# Mutational Analysis of a Minibinder Against Ribosomal Protein uS8c

The target was the small ribosomal subunit protein uS8c from *Bigelowiella natans*.

Target sequence: MTDNLGKMLNKIKNAILVKHEAVLIPYTLNNFLILRILEQEGFLDSINIVCKKKKREYKYIKVYLKYNEQTSKSFIRNICRLSKPSLRVYTNSKKIPRILNGLGIIIVSTSKGVMTSKDAYSNNIGGELLFSIW

Starting minibinder sequence: SERARRHRRRGRALLREAIRRIAREDFEGLERAIDRLLDVIARHEDDDGDDDLQDVANELNNRLSAATPRLVRVMGEREARRALQ

Backbone model:
């Protein structure tokens, strides 16, 4: 199975490493919805679907990265993939781990949707731990 | 031109279809409608941009952003169904 989530996360990590203002992520609806959650949580400046005239791939999500004006450090300090196609990771609602004393989040895929770890805990619902971000 | 009018009509028809798919929570139909709409925009956009097709693209982005909570729910349900296969 193709790991589109892992590819997206790696592209973002690499763009931050070189301090790019934006990164182009191949469009899928799944990628767009996950990126919108990250934008809503304050890790990204903005996202937008764009079309570029290239040979066989036209459709991208332009992700504008967010950096502290004074320190030039990214608002994303690290991204860690948790559940992988080779080894899935699940939790129940009571075992959702806290990261950095509540400063970070985990993106969780639940039967009621993809959501943040804070929302999953508030709804008393567990699921698959996709990745953590802080 | 006549082709430009035809492309604008198709772009708006696909946008209406995408909006209907959001309302019906039809994730697969929405994916197909968005892909077709983005293909229309990309293939008939010149370097100067077409304001009518740019407006369609902006509306799509707005509608997807507004519908994100519902769509992430449907995405999670779809992933759960696939795991049972």
């Amino acid at each position: 199975m193709t790991d589109n989530l892992g590819k997206m996360l790696n592209k973002i990590k690499n763009a931050i490493l070189v301090k790019h203002e934006a990164v182009l992520i191949p469009y899928t609806l799944n990628n767009f919805l996950i990126l919108r959650i990250l934008e809503q949580e304050g890790f990204l400046d903005s996202i937008n679907i764009v079309c570029k005239k290239k040979k066989r791939e036209y459709k991208y999500i332009k992700v504008y990265l967010k950096y502290n004006e004074q320190t030039s450090k990214s608002f994303i300090r690290n991204i860690c993939r948790l559940s992988k196609p080779s080894l899935r990771v699940y939790t129940n609602s009571k075992k959702i781990p806290r990261i950095l004393n509540g400063l970070g989040i985990i993106i969780v895929s639940t039967s009621k949707g993809v959501m943040t770890s804070k929302d999953a805990y508030s709804n008393n619902i567990g699921g698959e731990l996709l990745f953590s971000i802080w | 031109s006549e082709r430009a009018r035809r492309h604008r009509r198709r772009g708006r028809a696909l946008l209406r279809e995408a909006i209907r798919r959001i309302a019906r929570e039809d994730f697969e139909g929405l994916e197909r409608a968005i892909d077709r709409l983005l293909d229309v925009i990309a293939r008939h956009e010149d370097d100067d941009g077409d304001d009518d097709l740019q407006d369609v693209a902006n509306e799509l982005n707005n509608r997807l952003s507004a519908a994100t909570p519902r769509l992430v729910r449907v995405m999670g349900e779809r992933e759960a169904r696939r795991a049972l296969q």

All structures and binding effects were predicted computationally rather than measured.

## Trial 1: L71F

L71F replaced a leucine in binder helix 3 that rested against target L33. Predicted affinity dropped sharply from that of the parent sequence (the best design so far, here the starting one). The variant could not be placed reliably on the target, perhaps because the aromatic ring was too bulky, and L71 was retained.

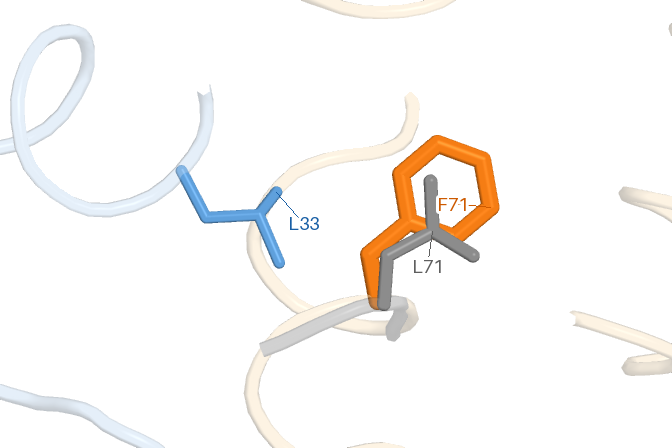
L71F is shown beside target L33, with the old side chain gray, the new one orange and the target blue. The close-ups each come from a single predicted structure, whose polar contacts are dashed; a bond that most other predictions lack is treated as absent in the text.

## Trial 2: I34M+E77T

Binder I34, in helix 2, lay against target Y27, while E77 in helix 3 grazed target S111. The I34M+E77T variant showed poorer predicted binding and was discarded. No dependable model of the complex emerged, and the two effects could not be separated.

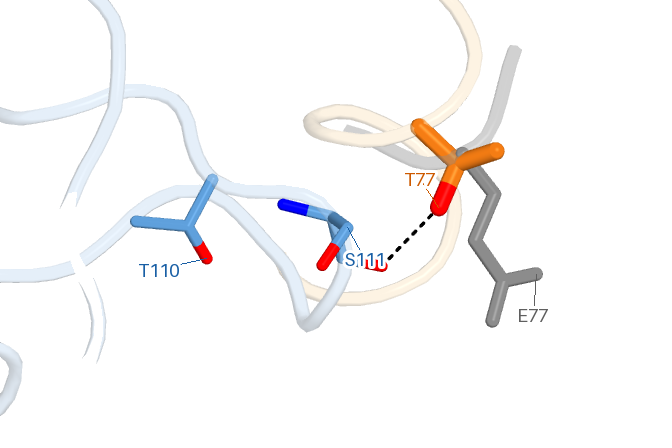
E77T is shown with target T110 and S111.

## Trial 3: A42T+V72Y

Binder A42, in helix 2, touched target Y58; V72, in helix 3, contacted target L33 and I37 and shared a backbone hydrogen bond with target V114. For A42T+V72Y, predicted affinity fell far below that of the parent sequence, which was kept. The binding geometry was uncertain, although either larger side chain might have caused crowding.

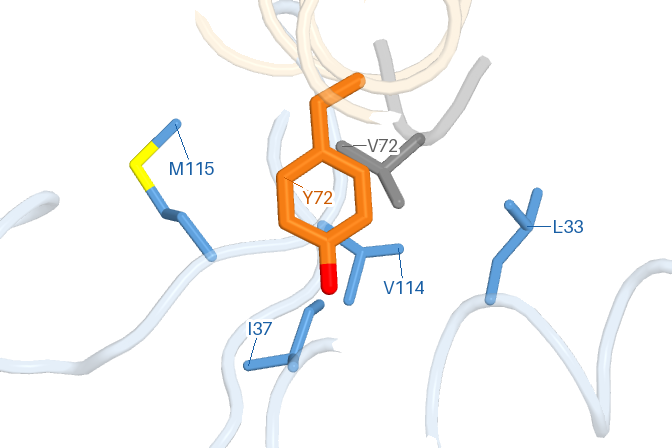
V72Y is superimposed on the parent pose, near target L33, I37, V114 and M115.

## Trial 4: V72I

V72I added one carbon to the valine facing target L33 and I37. Predicted affinity registered as essentially flat, so valine stayed. Isoleucine preserved those contacts and the backbone bond while also packing against target V114, suggesting room for a slightly larger aliphatic group but little benefit from it.

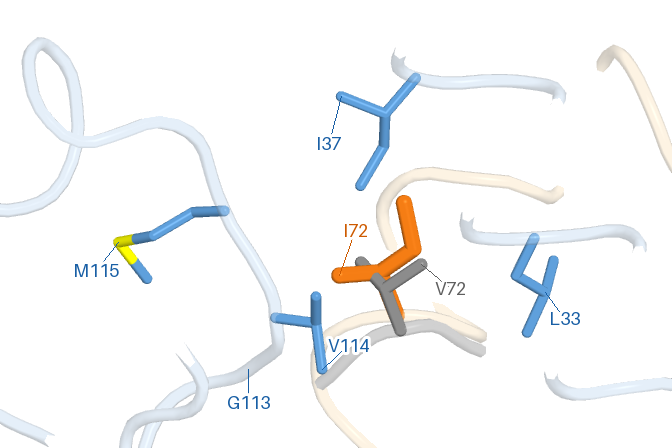
V72I is shown with target L33, I37 and G113 to M115.

## Trial 5: N61Y

Binder N61, in helix 3, hydrogen-bonded to target N48 and to the backbone of target I49, against which it also packed. The N61Y variant showed weaker predicted binding and was rejected. Its placement was unresolved, but tyrosine probably could not reproduce the bonding geometry of the short amide.

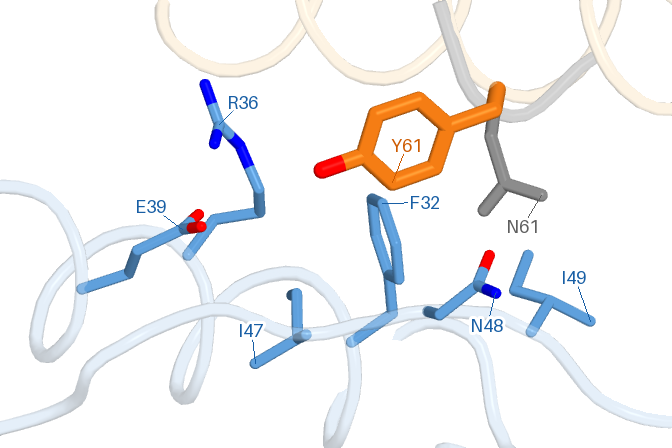
N61Y is shown among target F32, R36, E39 and I47 to I49.

## Trial 6: L38M+D46Y

Binder L38, in helix 2, sat among target Y27, I49, C51 and K59, whereas loop residue D46 only brushed target K53. For L38M+D46Y, predicted affinity fell steeply, and the parent sequence stood. No reliable complex was obtained. Disturbing the well-surrounded leucine was a plausible cause, but that mutation was not isolated.

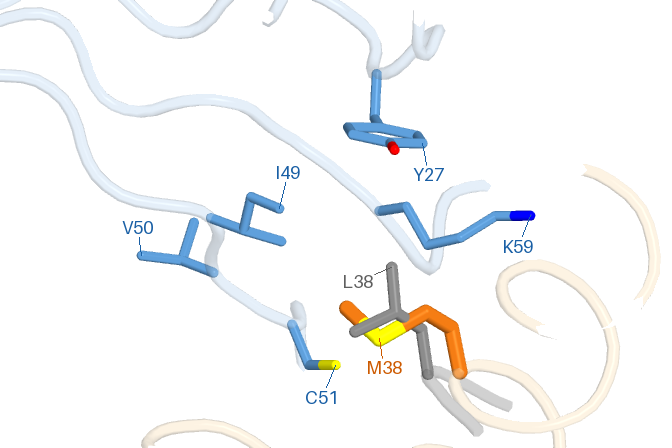
L38M is shown with target Y27, I49, V50, C51 and K59.

## Trial 7: V72Y+G76E

V72Y+G76E altered the valine beside target L33 and I37 and a helix 3 glycine that skimmed target S109, T110, G113 and V114. Computed affinity went sharply down, and the pair was dropped. Again, the binder found no well-defined position. Both V72Y variants had fared badly, casting suspicion on tyrosine, although glutamate might also have crowded the target.

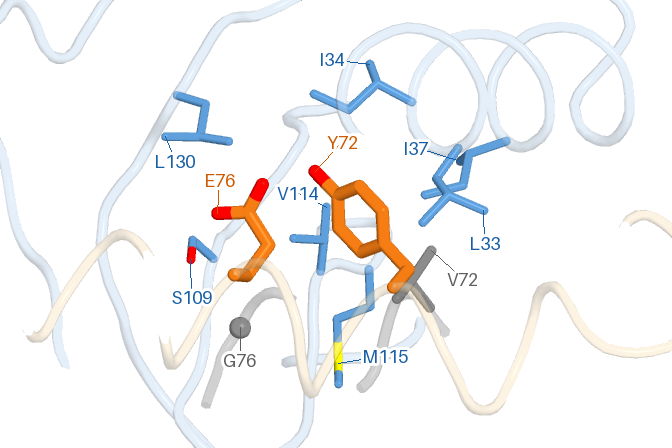
V72Y+G76E is overlaid on the parent pose, near target L33, I37, S109, V114 and L130.

## Trial 8: F27Y

Binder F27, in helix 2, leaned on target L29 and L33. The F27Y variant showed much better predicted binding and became the parent sequence. The ring kept both leucine contacts, and its new hydroxyl hydrogen-bonded to target N30. The gain probably came from adding a polar interaction without sacrificing hydrophobic packing.

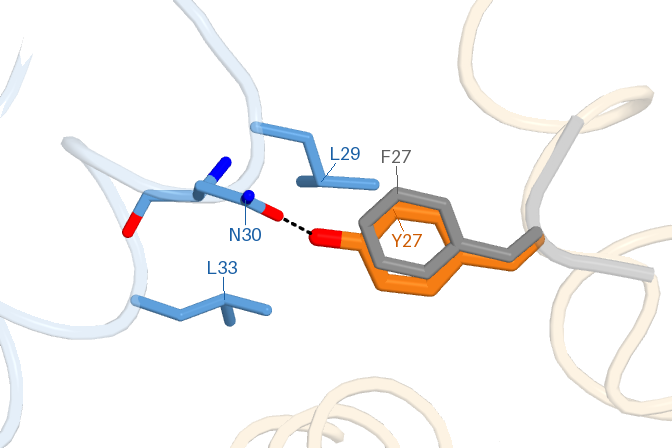
F27Y is shown with target L29, N30 and L33.

## Trial 9: N61L

Binder N61 now packed against target N48 and I49 and still bonded to the latter's backbone. For N61L, predicted affinity fell far below that of the parent sequence, so asparagine remained. Leucine touched target F32 and N48 but lost I49, and binder A42 lost a contact with target C51. Together with N61Y, this suggested a need for a compact hydrogen-bonding side chain.

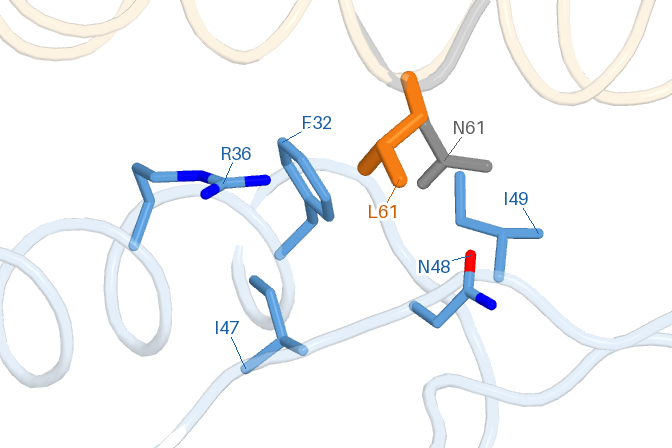
N61L is shown among target F32, R36 and I47 to I49.

## Trial 10: E79R

E79R reversed the charge of a helix 3 residue in marginal contact with target N30 and S109. Predicted affinity went up, and the mutation was carried forward. Arginine formed a salt bridge with target E128 and both packed against and hydrogen-bonded to target S109, which probably outweighed repulsion from nearby target R88. Elsewhere, binder D46 gained a salt bridge with target K53, while V72 lost packing against target V114.

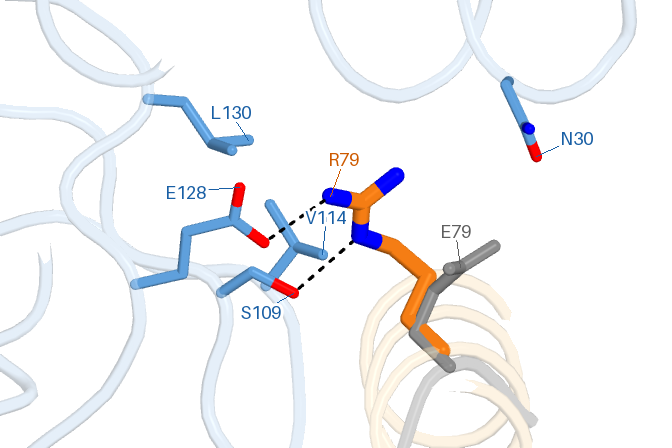
E79R is shown with target N30, S109, V114, E128 and L130.

## Trial 11: L71V

L71V shortened the leucine that met target L33. The variant showed much poorer predicted binding and was discarded. Its bound arrangement was uncertain, but losses with both a larger and a smaller residue implied a close fit for leucine.

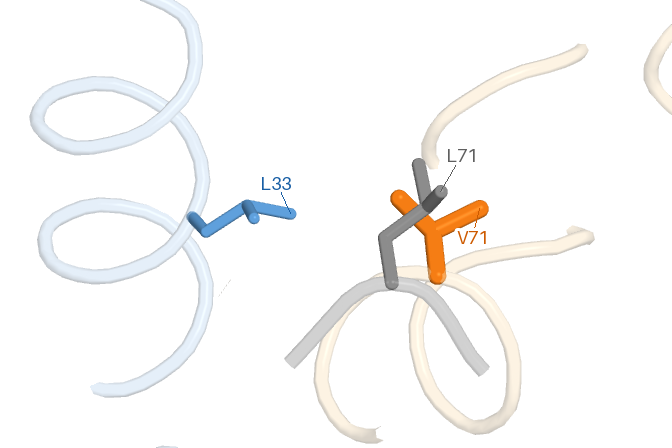
L71V is shown beside target L33.

## Trial 12: Y27L

Binder Y27 spanned target L29 and L33 and hydrogen-bonded to target N30. For Y27L, predicted affinity fell greatly relative to the parent sequence, and tyrosine was retained. Leucine reached only target L29, suggesting that hydrophobicity could not substitute for the ring's reach and its hydroxyl.

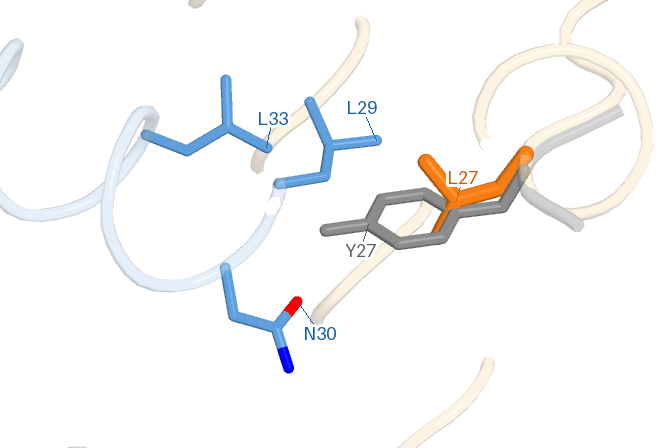
Y27L is shown with target L29, N30 and L33.

## Trial 13: Y27M+L30I

Y27M+L30I changed the same tyrosine and a helix 2 leucine that also touched target L29. Modelled affinity was far down, and neither mutation was kept. Both new residues contacted only target L29, and binder D46 lost its salt bridge with target K53. The resemblance to Y27L pointed to the missing tyrosine, without excluding an effect of L30I.

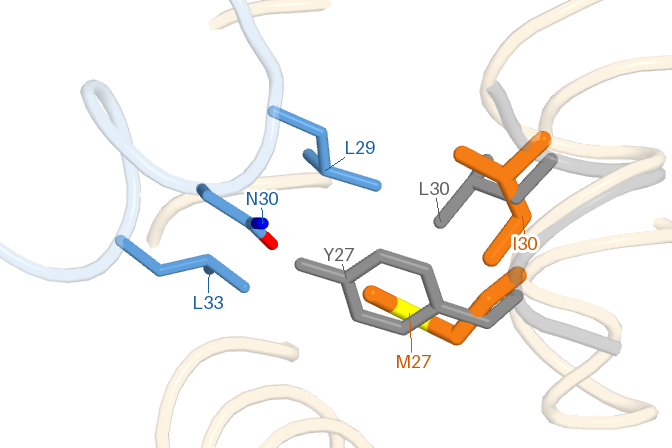
Y27M+L30I is shown with target L29, N30 and L33.

## Trial 14: A57L+S65K

In binder helix 3, A57 had no consistent target contact, and S65 rested on target R36. The A57L+S65K variant showed better predicted binding and became the parent sequence. Leucine reached target I49, while lysine kept the R36 contact and hydrogen-bonded to target N48 and the backbone of target I47. Binder D39 exchanged its salt bridge with target K59 for packing against target Y58. Both longer side chains plausibly helped by extending the interface, but neither was tested alone.

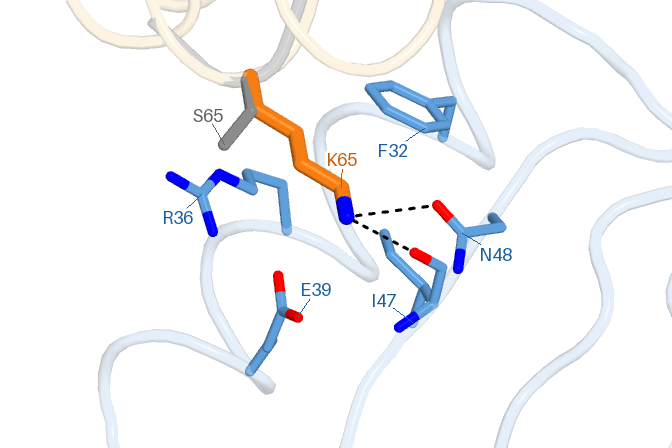
S65K is shown with target F32, R36, E39, I47 and N48.

## Trial 15: L38V+L71I

Binder L38 contacted target Y27, I49, C51 and K59, and L71 contacted target L33. For L38V+L71I, predicted affinity fell steeply, leaving the parent sequence in place. Valine lost target Y27 and I49 while gaining Y58; isoleucine still touched target L33. Despite new contacts from binder K65 and M75, binder Y27 lost all three of its partners, suggesting that the β-branched replacements had shifted the helices on the target.

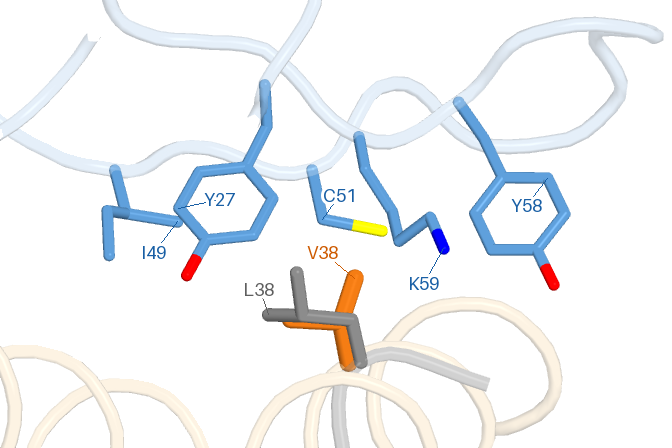
L38V is shown with target Y27, I49, C51, Y58 and K59.

## Trial 16: D39I

Binder D39, in helix 2, packed against and hydrogen-bonded to target Y58. With D39I, computed affinity was about flat, and aspartate stayed. Isoleucine kept the packing without the bond, so that bond probably contributed little or was offset by hydrophobic contact.

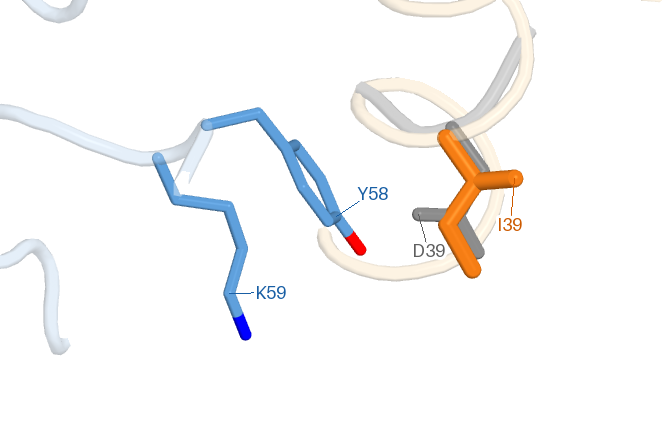
D39I is shown beside target Y58 and K59.

## Trial 17: L38W+G76T

L38W+G76T enlarged the leucine among target Y27, I49, C51 and K59 and the glycine bordering target S109 to S111, G113 and V114. The variant showed far poorer predicted binding and was rejected. Tryptophan added target V50 and Y58, while threonine touched target T110 and G113 and bonded to the T110 backbone. Binder L64 and K65 gained contacts, but N61 and K65 lost target N48, and D39 lost packing against target Y58. The added bulk may have displaced more valuable interactions than it created.

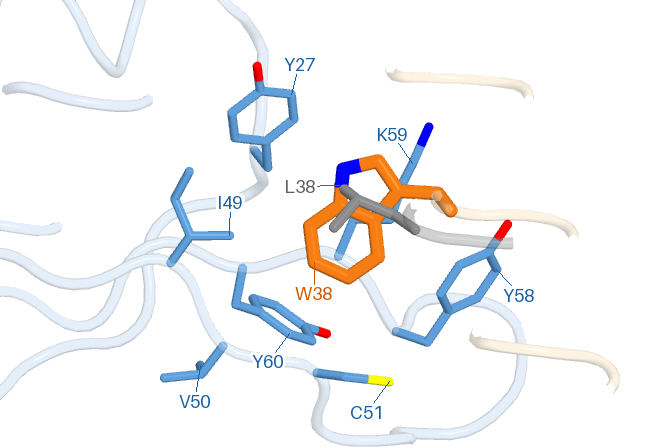
L38W is shown among target Y27, I49 to C51 and Y58 to Y60.

## Trial 18: L60M

Binder L60, in helix 3, scarcely reached target I49. For L60M, predicted affinity stayed roughly level with the parent sequence, which was retained. Methionine made no persistent contact, consistent with a peripheral position, although binder K65 gained a backbone hydrogen bond with target R36.

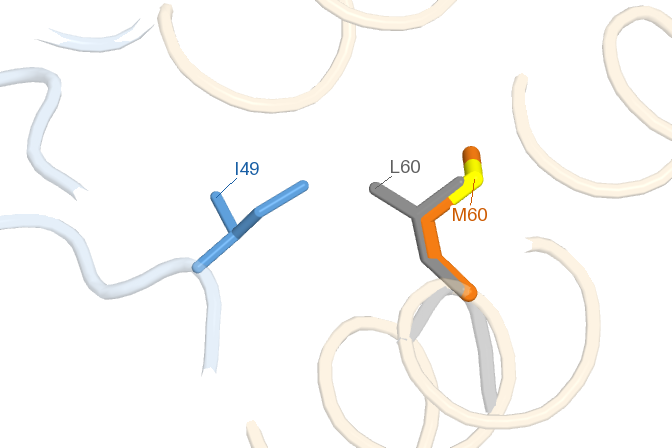
L60M is shown near target I49.

## Trial 19: Y27W+V72F

Y27W+V72F replaced the tyrosine engaging target L29, N30 and L33 and the valine engaging target L33, I37 and V114. Predicted affinity went down, and the pair was not adopted. Both rings packed against those same partners, but the hydrogen bonds to target N30 and the V114 backbone disappeared. Either loss could have explained the decline.

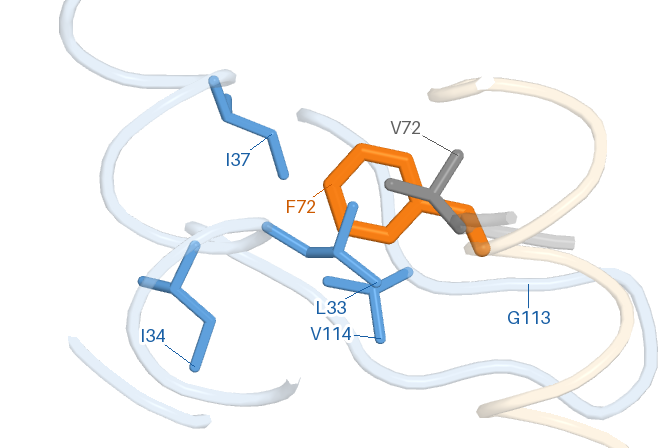
V72F is shown with target L33, I34, I37, G113 and V114.

## The final design and the target's preferences

The best design came from trial 14 and carried F27Y+A57L+S65K+E79R. It was predicted to bind far better than the starting sequence, with a confidently modelled interface.

Final sequence: SERARRHRRRGRALLREAIRRIAREDYEGLERAIDRLLDVIARHEDDDGDDDLQDVLNELNNRLKAATPRLVRVMGERRARRALQ

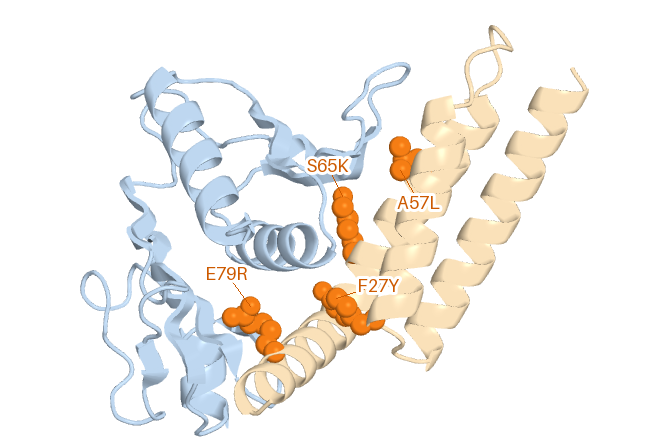
The final complex is shown with the target pale blue, the binder pale orange and the mutated side chains as orange spheres.

The predictions favored closely fitted hydrophobic packing from binder helices 2 and 3, supported by specific polar bonds. In helix 2, they favored tyrosine at position 27, covering target L29 and L33 while bonding to target N30. Leucine appeared preferable at 38, beside target Y27, I49 and C51, although that evidence came only from paired mutations.

In helix 3, they favored asparagine at 61 for the target I49 backbone, leucine at 71 for target L33, valine or isoleucine at 72 near target I37 and V114, and arginine at 79 for target S109 and E128. Leucine at 57 and lysine at 65 helped as a pair, along target I47 to I49.

Binder positions 39 and 60 each tolerated the one substitution tried. The predictions argued against aliphatic residues at 27, loss of the amide at 61 and resizing of L71, and more tentatively against aromatic bulk at 38 or 72 and larger residues at 76. Extra contacts did not by themselves ensure better predicted binding.